Mutating a minibinder against LST8

The target is the metazoan target of rapamycin complex subunit LST8.

Target sequence: MDQGIVLVTGGYDHSLKFWYPHDGVCYRTIPHPDSQVNQLAITPDKRCLVSAAYQQIRMYDIKSSDQTPVYVFEGMTKNVTSVGFYDNGQFMYSGGEDCMARIWDLRGSNQQCQRLFQVSSPVNCMCLHPNQATLIVGDQSGTVHVWDLTTDYNEQLIPEPEVSIHSVHIDPDGAYLAAVNSKGICYVWSLTSSGSTQPITLTPRTKTASHKKYALKCVFSPDSSLLATTSADGTCKVWSTADFSLRNTLKREADKWVWDCAFSCDSQYIFTASDHVARLWHVEQSSPIREYQGHSKAITSIAYSDRQ

Starting binder sequence: MSVIDKVLNEALERFAGLEYIEQMKELDKFLEKKMKEYGLDDKDESDITIRFLHTLADWEYKANR

Folding the sequences together gives this model.
């Protein structure tokens, strides 16, 4: 089995499950007591998994047989909704319902919150620009914050006031920012940047009524050619980034909410968190390739990292 | 108390004790009826559903302490 492949799911059943992607077998289950899993993230070196939880971020060693966290980050007062890494895993960012975005210094033995950014509404989502110096924060009031980590300057985008932003993402080429909201609308901006030290200019590119219900996740494919959106309407839709036209709709009749999705590194496959079942799809096909069954409640987050 | 809060509280009272799959099926049927009764839209249905799930998770957290 390829040592570089990690597929982890978590959600409301208070468990983390690790799967062999090829055959759909769950080979490890870690209890996640006292909190649902809100989001998962894998460190760039594929050694650790973090889970965003109520008042905590829990860190686990992926290769260990130990079922307890190797570290627990504290100081948050409500649910942590988003976690991620930058600068090759030397720093972690987090955001939560306590209206705070945080930067954590992971260098050395000290795991300290280095910086705080307060917004006026609960944080739902965050992503990092490929320049490693710009953090995007989406909140419940419908605001998308563009936080320059080098200057501490903050710019705000408000595509639709009082319509909660649920997910934001920038493609790996840095050409587009996508945001999805609680009305199922996907907003896309074109980004222009001349490097890591230059301001990013955001220009409206498109607005698409992607779903009729809550849109829960948006994510660009690793090759920047596709955008995936998931929704409470039971679908994951795949859009071309060339013209943002719909290429495919991934749906099963029994699915109610698709909470999350993740692309394979070759951009040919996508995993969906389809209620209590995770599914693997080829991006151009209408039927799933494989199902990952074992969770007893909704899966809210998928973390996938394949060979590199 | 808003209509949304009233519908949410009734859903919690009626369905919180059900097994997940049955719980979600009953919630969907209940909300379909309430949407017609109160003129709620798809965003309202989604809002109630997510608040229902979060409230149950909070109750499980408190019950385990």

Every structure here, and every gain, loss or lack of change in binding, is computed rather than measured.

Step 1 makes Y61N in the starting binder. The variant's predicted binding far outperforms that of the starting design. On binder helix 3, Y61 only rests against target D34. N61 keeps that contact and adds hydrogen bonds to target Q36 and the backbone of S35. This polar loop seems better served by a small amide than by an aromatic ring. The variant becomes the current lead.

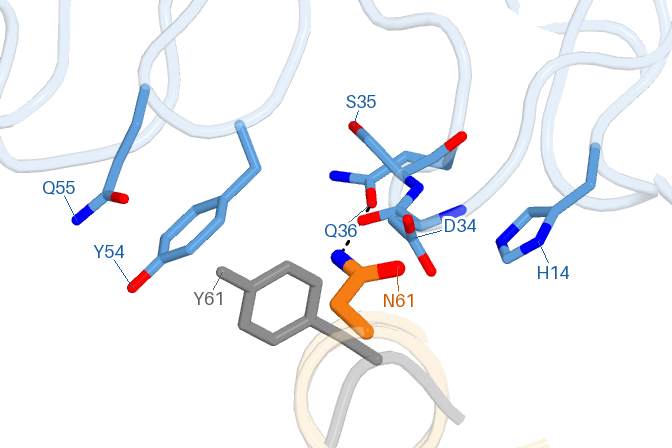
Y61N near target D34, S35 and Q36, with the old side chain in gray, the new one in orange and target residues in blue. Only one of the repeated predictions is pictured each time, with dashes for its possible hydrogen bonds; the text follows the consensus of the predictions, so the two can differ.

Step 2 is S46A, on helix 3. As modelled, this variant may well bind much less tightly than the current lead. Alanine sits against target Y214 and W257 as serine does. Elsewhere, binder Y20 loses its hydrogen bond to target D275, and binder I50 and A57 lose contact with target W259 and Y12, respectively, although binder N61 gains a bond to the target D34 backbone. The local contacts do not explain the loss, which may reflect a shift in how the binder sits. The mutation is dropped.

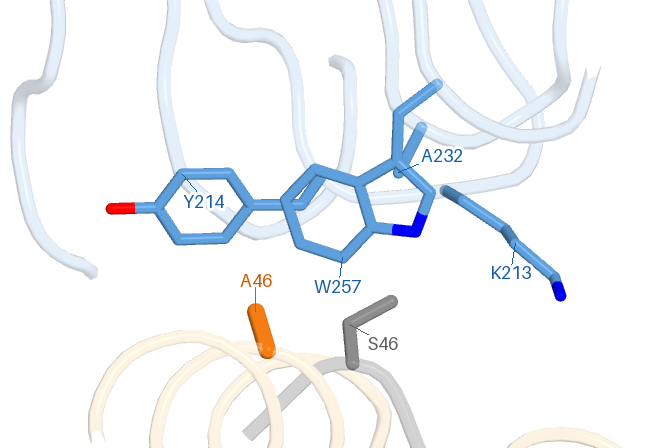
S46A beside target K213, Y214, A232 and W257.

Step 3 combines M24R on helix 2 with A57S on helix 3. The variant is predicted to show stronger binding than the current lead. M24 has no stable contact, whereas R24 forms a salt bridge with target D275. S57 trades alanine's packing against target Y12 for hydrogen bonds to target H14 and Q36. Binder N61 also exchanges its bond to target Q36 for one to the D34 backbone. Both new side chains find polar partners, so either could account for the gain. Both are carried forward.

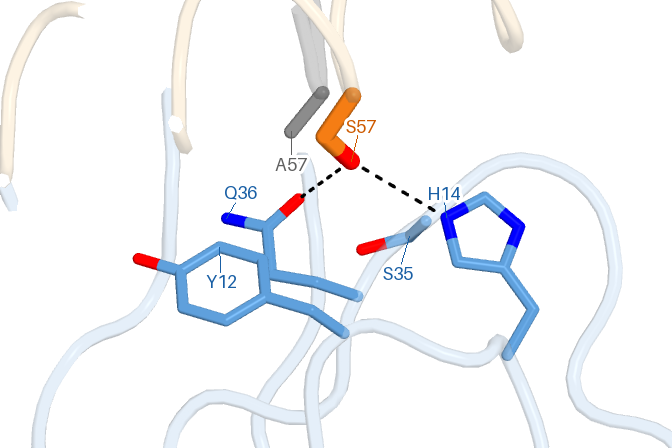
A57S among target Y12, H14, S35 and Q36.

Step 4 pairs Y20D on helix 2 with L53I on helix 3. Predicted outcome: a large loss of affinity. Y20 hydrogen-bonds to target D275 and lies against it and target S296, K297 and A298. D20 retains only the K297 contact and brings a negative charge near D275. I53 touches target Y12 and W259 just as leucine does. The missing tyrosine is the likelier cause, though the mutations are not separated. Neither is kept.

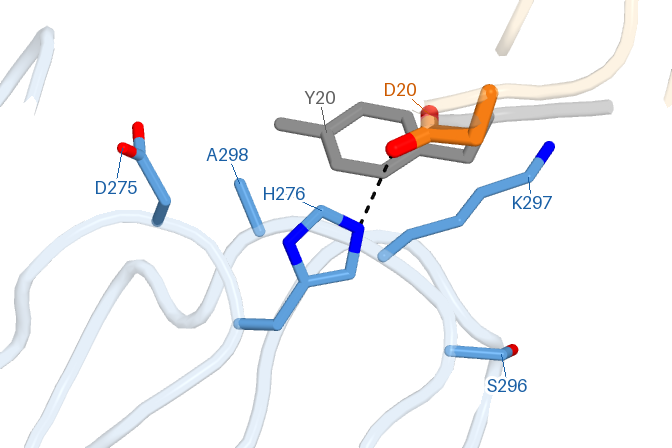
Y20D beside target D275, S296, K297 and A298.

Step 5 is D42N, near the start of helix 3. Its modelled binding parallels that of the current lead. Asparagine keeps the contact with target K213 and adds a hydrogen bond to the target K212 backbone. That bond may merely offset the removal of a negative charge beside these lysines. D42 stays.

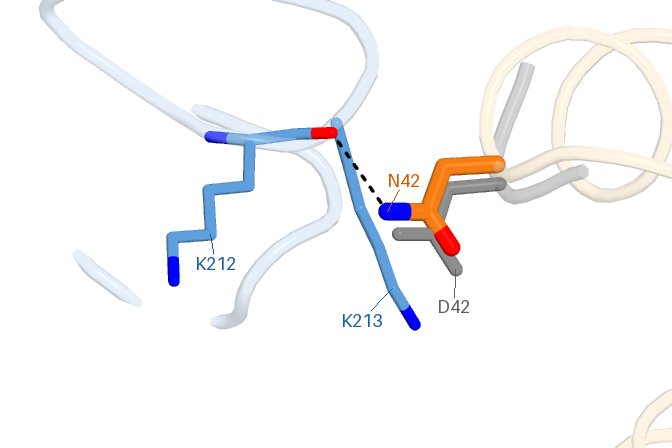
D42N next to target K212 and K213.

Step 6 combines Y20N and L53P. By prediction, this variant may well bind far less tightly than the current lead. It cannot be placed reliably on the target, so its contacts are unknown. Asparagine lacks the ring that lies along target S296 to A298, and proline could distort helix 3 where L53 meets target Y12 and W259. Either could be costly, and both are discarded.

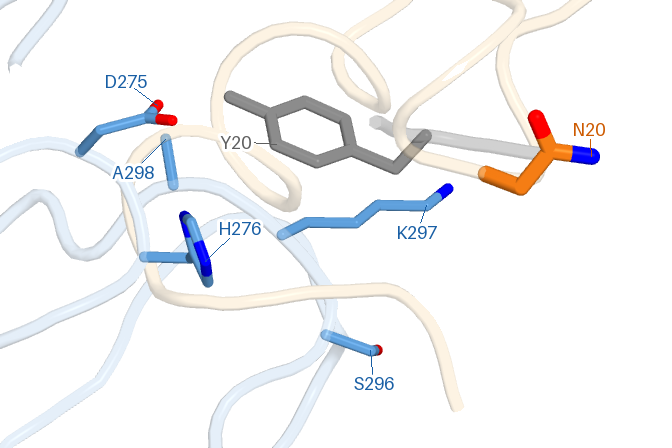
Y20N, with the variant laid onto the earlier design's pose, near target D275, H276 and K297.

Step 7 is Y20L alone. The variant is expected to show much weaker binding than the current lead. Again, no dependable bound arrangement emerges. Leucine is hydrophobic but has neither tyrosine's flat ring nor a hydroxyl for target D275, which suggests that nonpolar bulk is not enough here. Y20 stays.

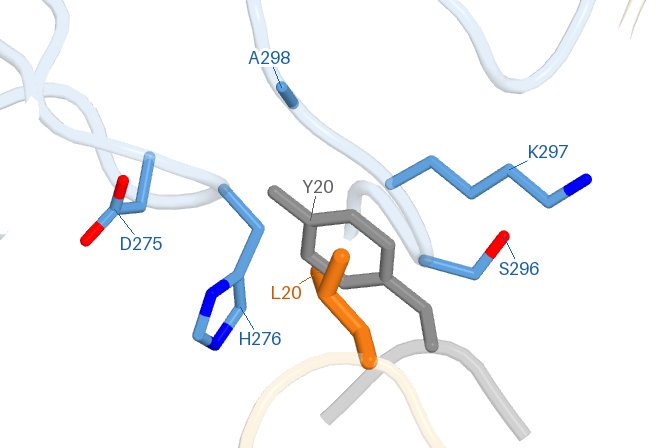
Y20L with target D275, H276, K297 and A298.

Step 8 repeats S46A, now in a binder carrying R24 and S57. Predicted outcome: essentially no change in affinity. Position 46 again keeps its contacts with target Y214 and W257. Binder Y20 gains a hydrogen bond to the target A298 backbone and binder H54 bonds to and touches target Q36, while binder N61 loses its bond to the target S35 backbone. The contrast with step 2 suggests that this mutation's cost depends on the rest of the binder. S46 is retained.

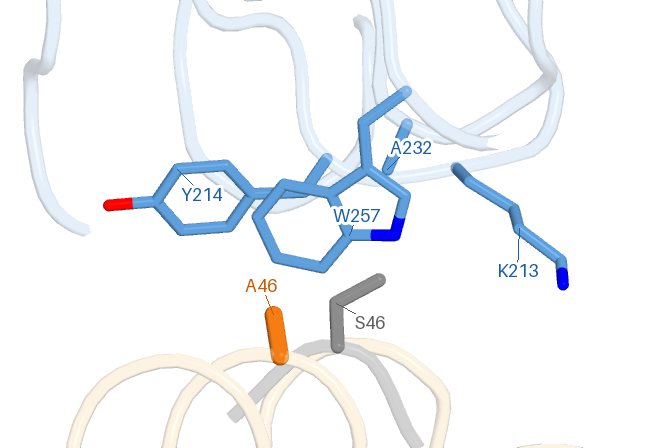
S46A near target Y214, A232 and W257.

Step 9 pairs R24D with S57N. In predicted binding, the variant underperforms the current lead by a wide margin. Reversing the charge at position 24 replaces the salt bridge to target D275 with one to target K256. N57 keeps the hydrogen bonds to target H14 and Q36 and adds packing against them. Meanwhile, binder Y20 loses contact with target A298, binder I21 leaves target H276, and binder N61 loses its bond to the target S35 backbone. The new pairing may pull helix 2 out of position, but this step alone cannot assign the loss. The pair is dropped.

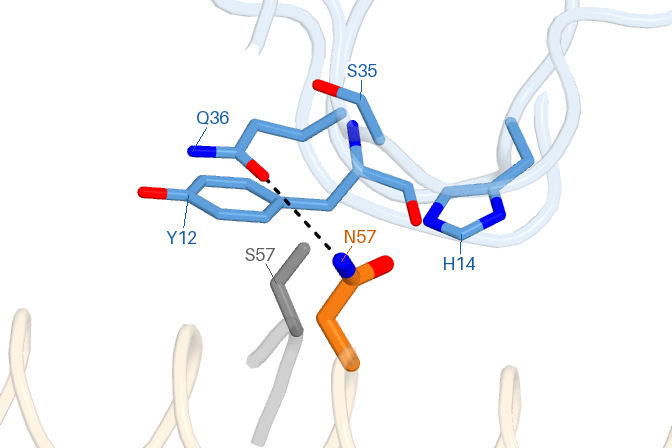
S57N among target Y12, H14, S35 and Q36.

Step 10 is K43H, on helix 3. As computed, the variant may well bind about as tightly as the current lead. K43 only grazes target S182 and K183, whereas H43 hydrogen-bonds to S182 and rests against it and target Y214. Binder N61 also gains a bond to target H14. The added contacts bring no clear predicted benefit, and K43 stays.

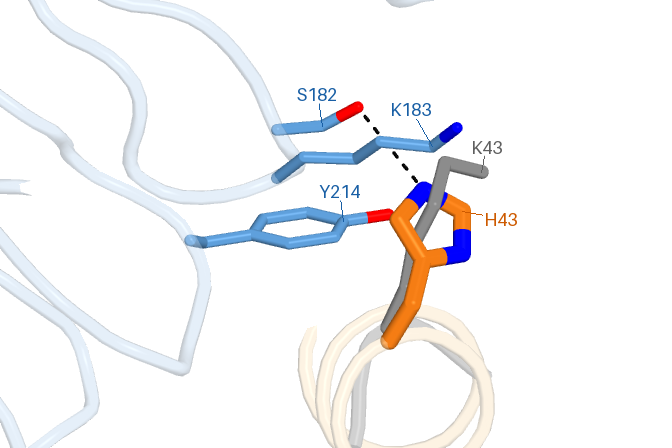
K43H beside target S182, K183 and Y214.

Step 11 is E60D, late in helix 3. The variant is expected to show binding on par with the current lead. The shorter acid gives up packing against target H14 for a salt bridge with target K297, and binder N61 picks up a hydrogen bond to H14. The exchange appears roughly even, and E60 is kept.

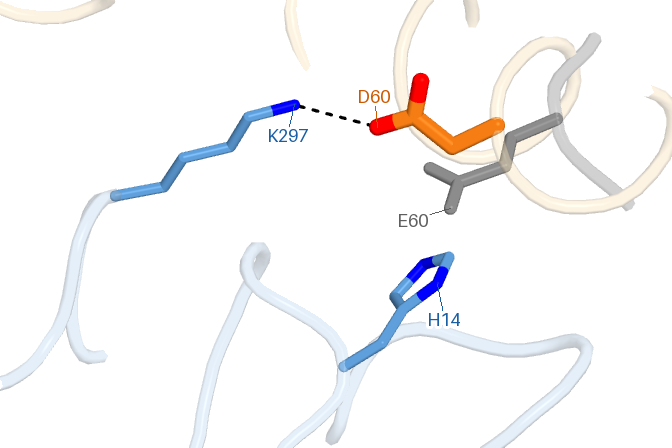
E60D with target H14 and K297.

Step 12 combines Y20I with T49I on helix 3. Predicted outcome: a large loss of affinity. The modelled complex is too uncertain to read contacts from. Isoleucine cannot reproduce the Y20 hydrogen bond to target D275, and at position 49 it adds bulk where threonine meets target W257. The result fits the other Y20 replacements, leaving the effect of T49I unknown. Neither is carried forward.

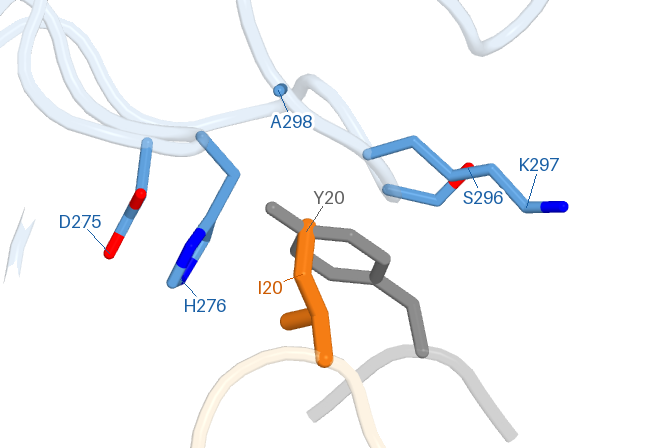
Y20I near target D275, S296, K297 and A298.

Step 13 is D28M, on helix 2. Its computed binding underperforms that of the current lead. The salt bridge to target K256 disappears, and methionine leans on target D255 instead. Binder Y20 gains a hydrogen bond to the target A298 backbone, but this apparently does not make up for the lost charge pair. D28 stays.

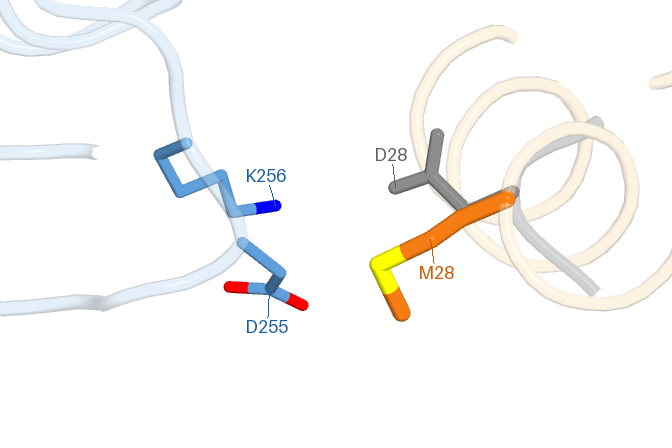
D28M beside target D255 and K256.

Step 14 is S57N. Taken alone, it may well leave predicted binding as tight as in the current lead. Asparagine preserves the hydrogen bonds to target H14 and Q36 and adds packing against target Y12 and Q36. Binder D28 and N61 also gain contacts with target K256 and H14, respectively. This neutral result points to R24D as the likely source of the loss in step 9. The current lead is unchanged.

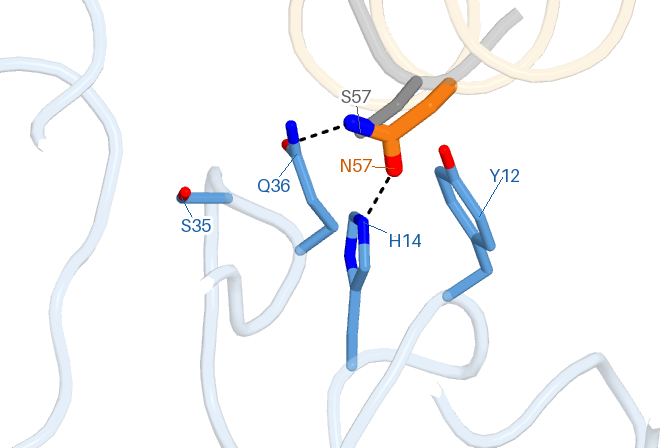
S57N with target Y12, H14 and Q36.

Step 15 is S57Q. Its predicted binding outperforms that of the current lead. Glutamine keeps the hydrogen bond to target H14, gives up the one to target Q36, bonds to the target Y12 backbone and nestles against Y12 and Q36. Binder N61 switches its bonds from the target D34 and S35 backbone to H14 and Q36. Since asparagine offers the same amide without a gain, glutamine's extra reach probably matters. The mutation is kept.

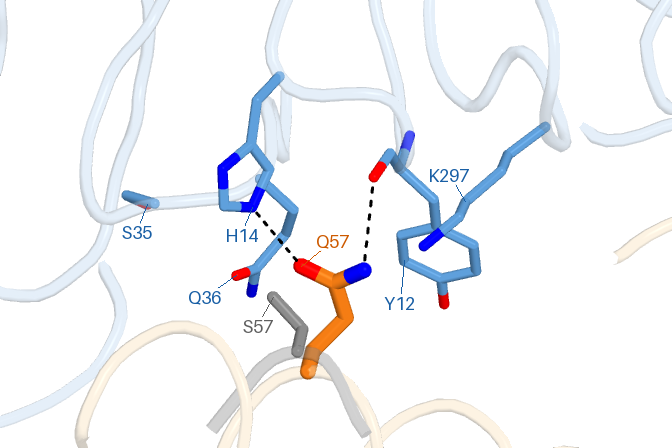
S57Q among target Y12, H14, S35, Q36 and K297.

The best design is the step 15 variant, which carries M24R, A57Q and Y61N. Its modelled interface is confident, and it is predicted to bind far better than the starting binder.

Final sequence: MSVIDKVLNEALERFAGLEYIEQRKELDKFLEKKMKEYGLDDKDESDITIRFLHTLQDWENKANR

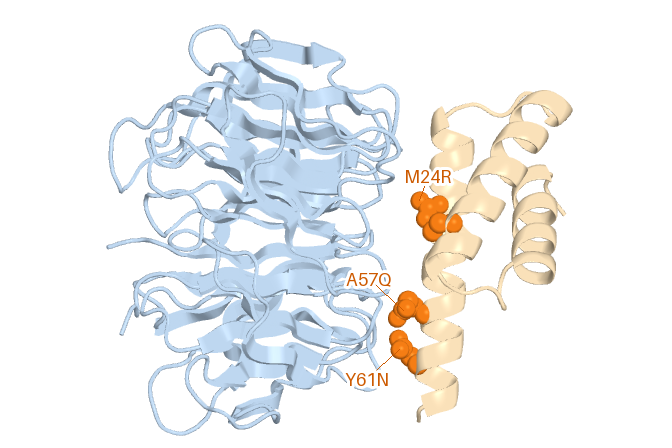
The final complex, with the target in pale blue, the binder in pale orange and the side chains that differ from the start as orange spheres.

The predictions favor a binder that lays helix 3 across the target's aromatic residues Y12, Y214, W257 and W259. Binder S46, T49, I50 and L53 supply the packing, and binder D47 and H54 add hydrogen bonds, though of these only S46 is mutated on its own. Toward the helix's end, the predictions favor amides facing target H14 and Q36: a long glutamine at 57 and a compact asparagine at 61. On helix 2, they favor tyrosine at 20 for target D275 and the K297 loop, and an acid at 28 for target K256. Arginine at 24 is compatible, but its own benefit is never isolated and its salt bridge is not among the final contacts.

The changes to avoid are replacing binder Y20, removing the charge at 28 and, probably, placing an acid at 24 or a proline within helix 3. Alanine at 46 is neutral at best, and the mutations tried at 42, 43 and 60 alter contacts without changing predicted affinity.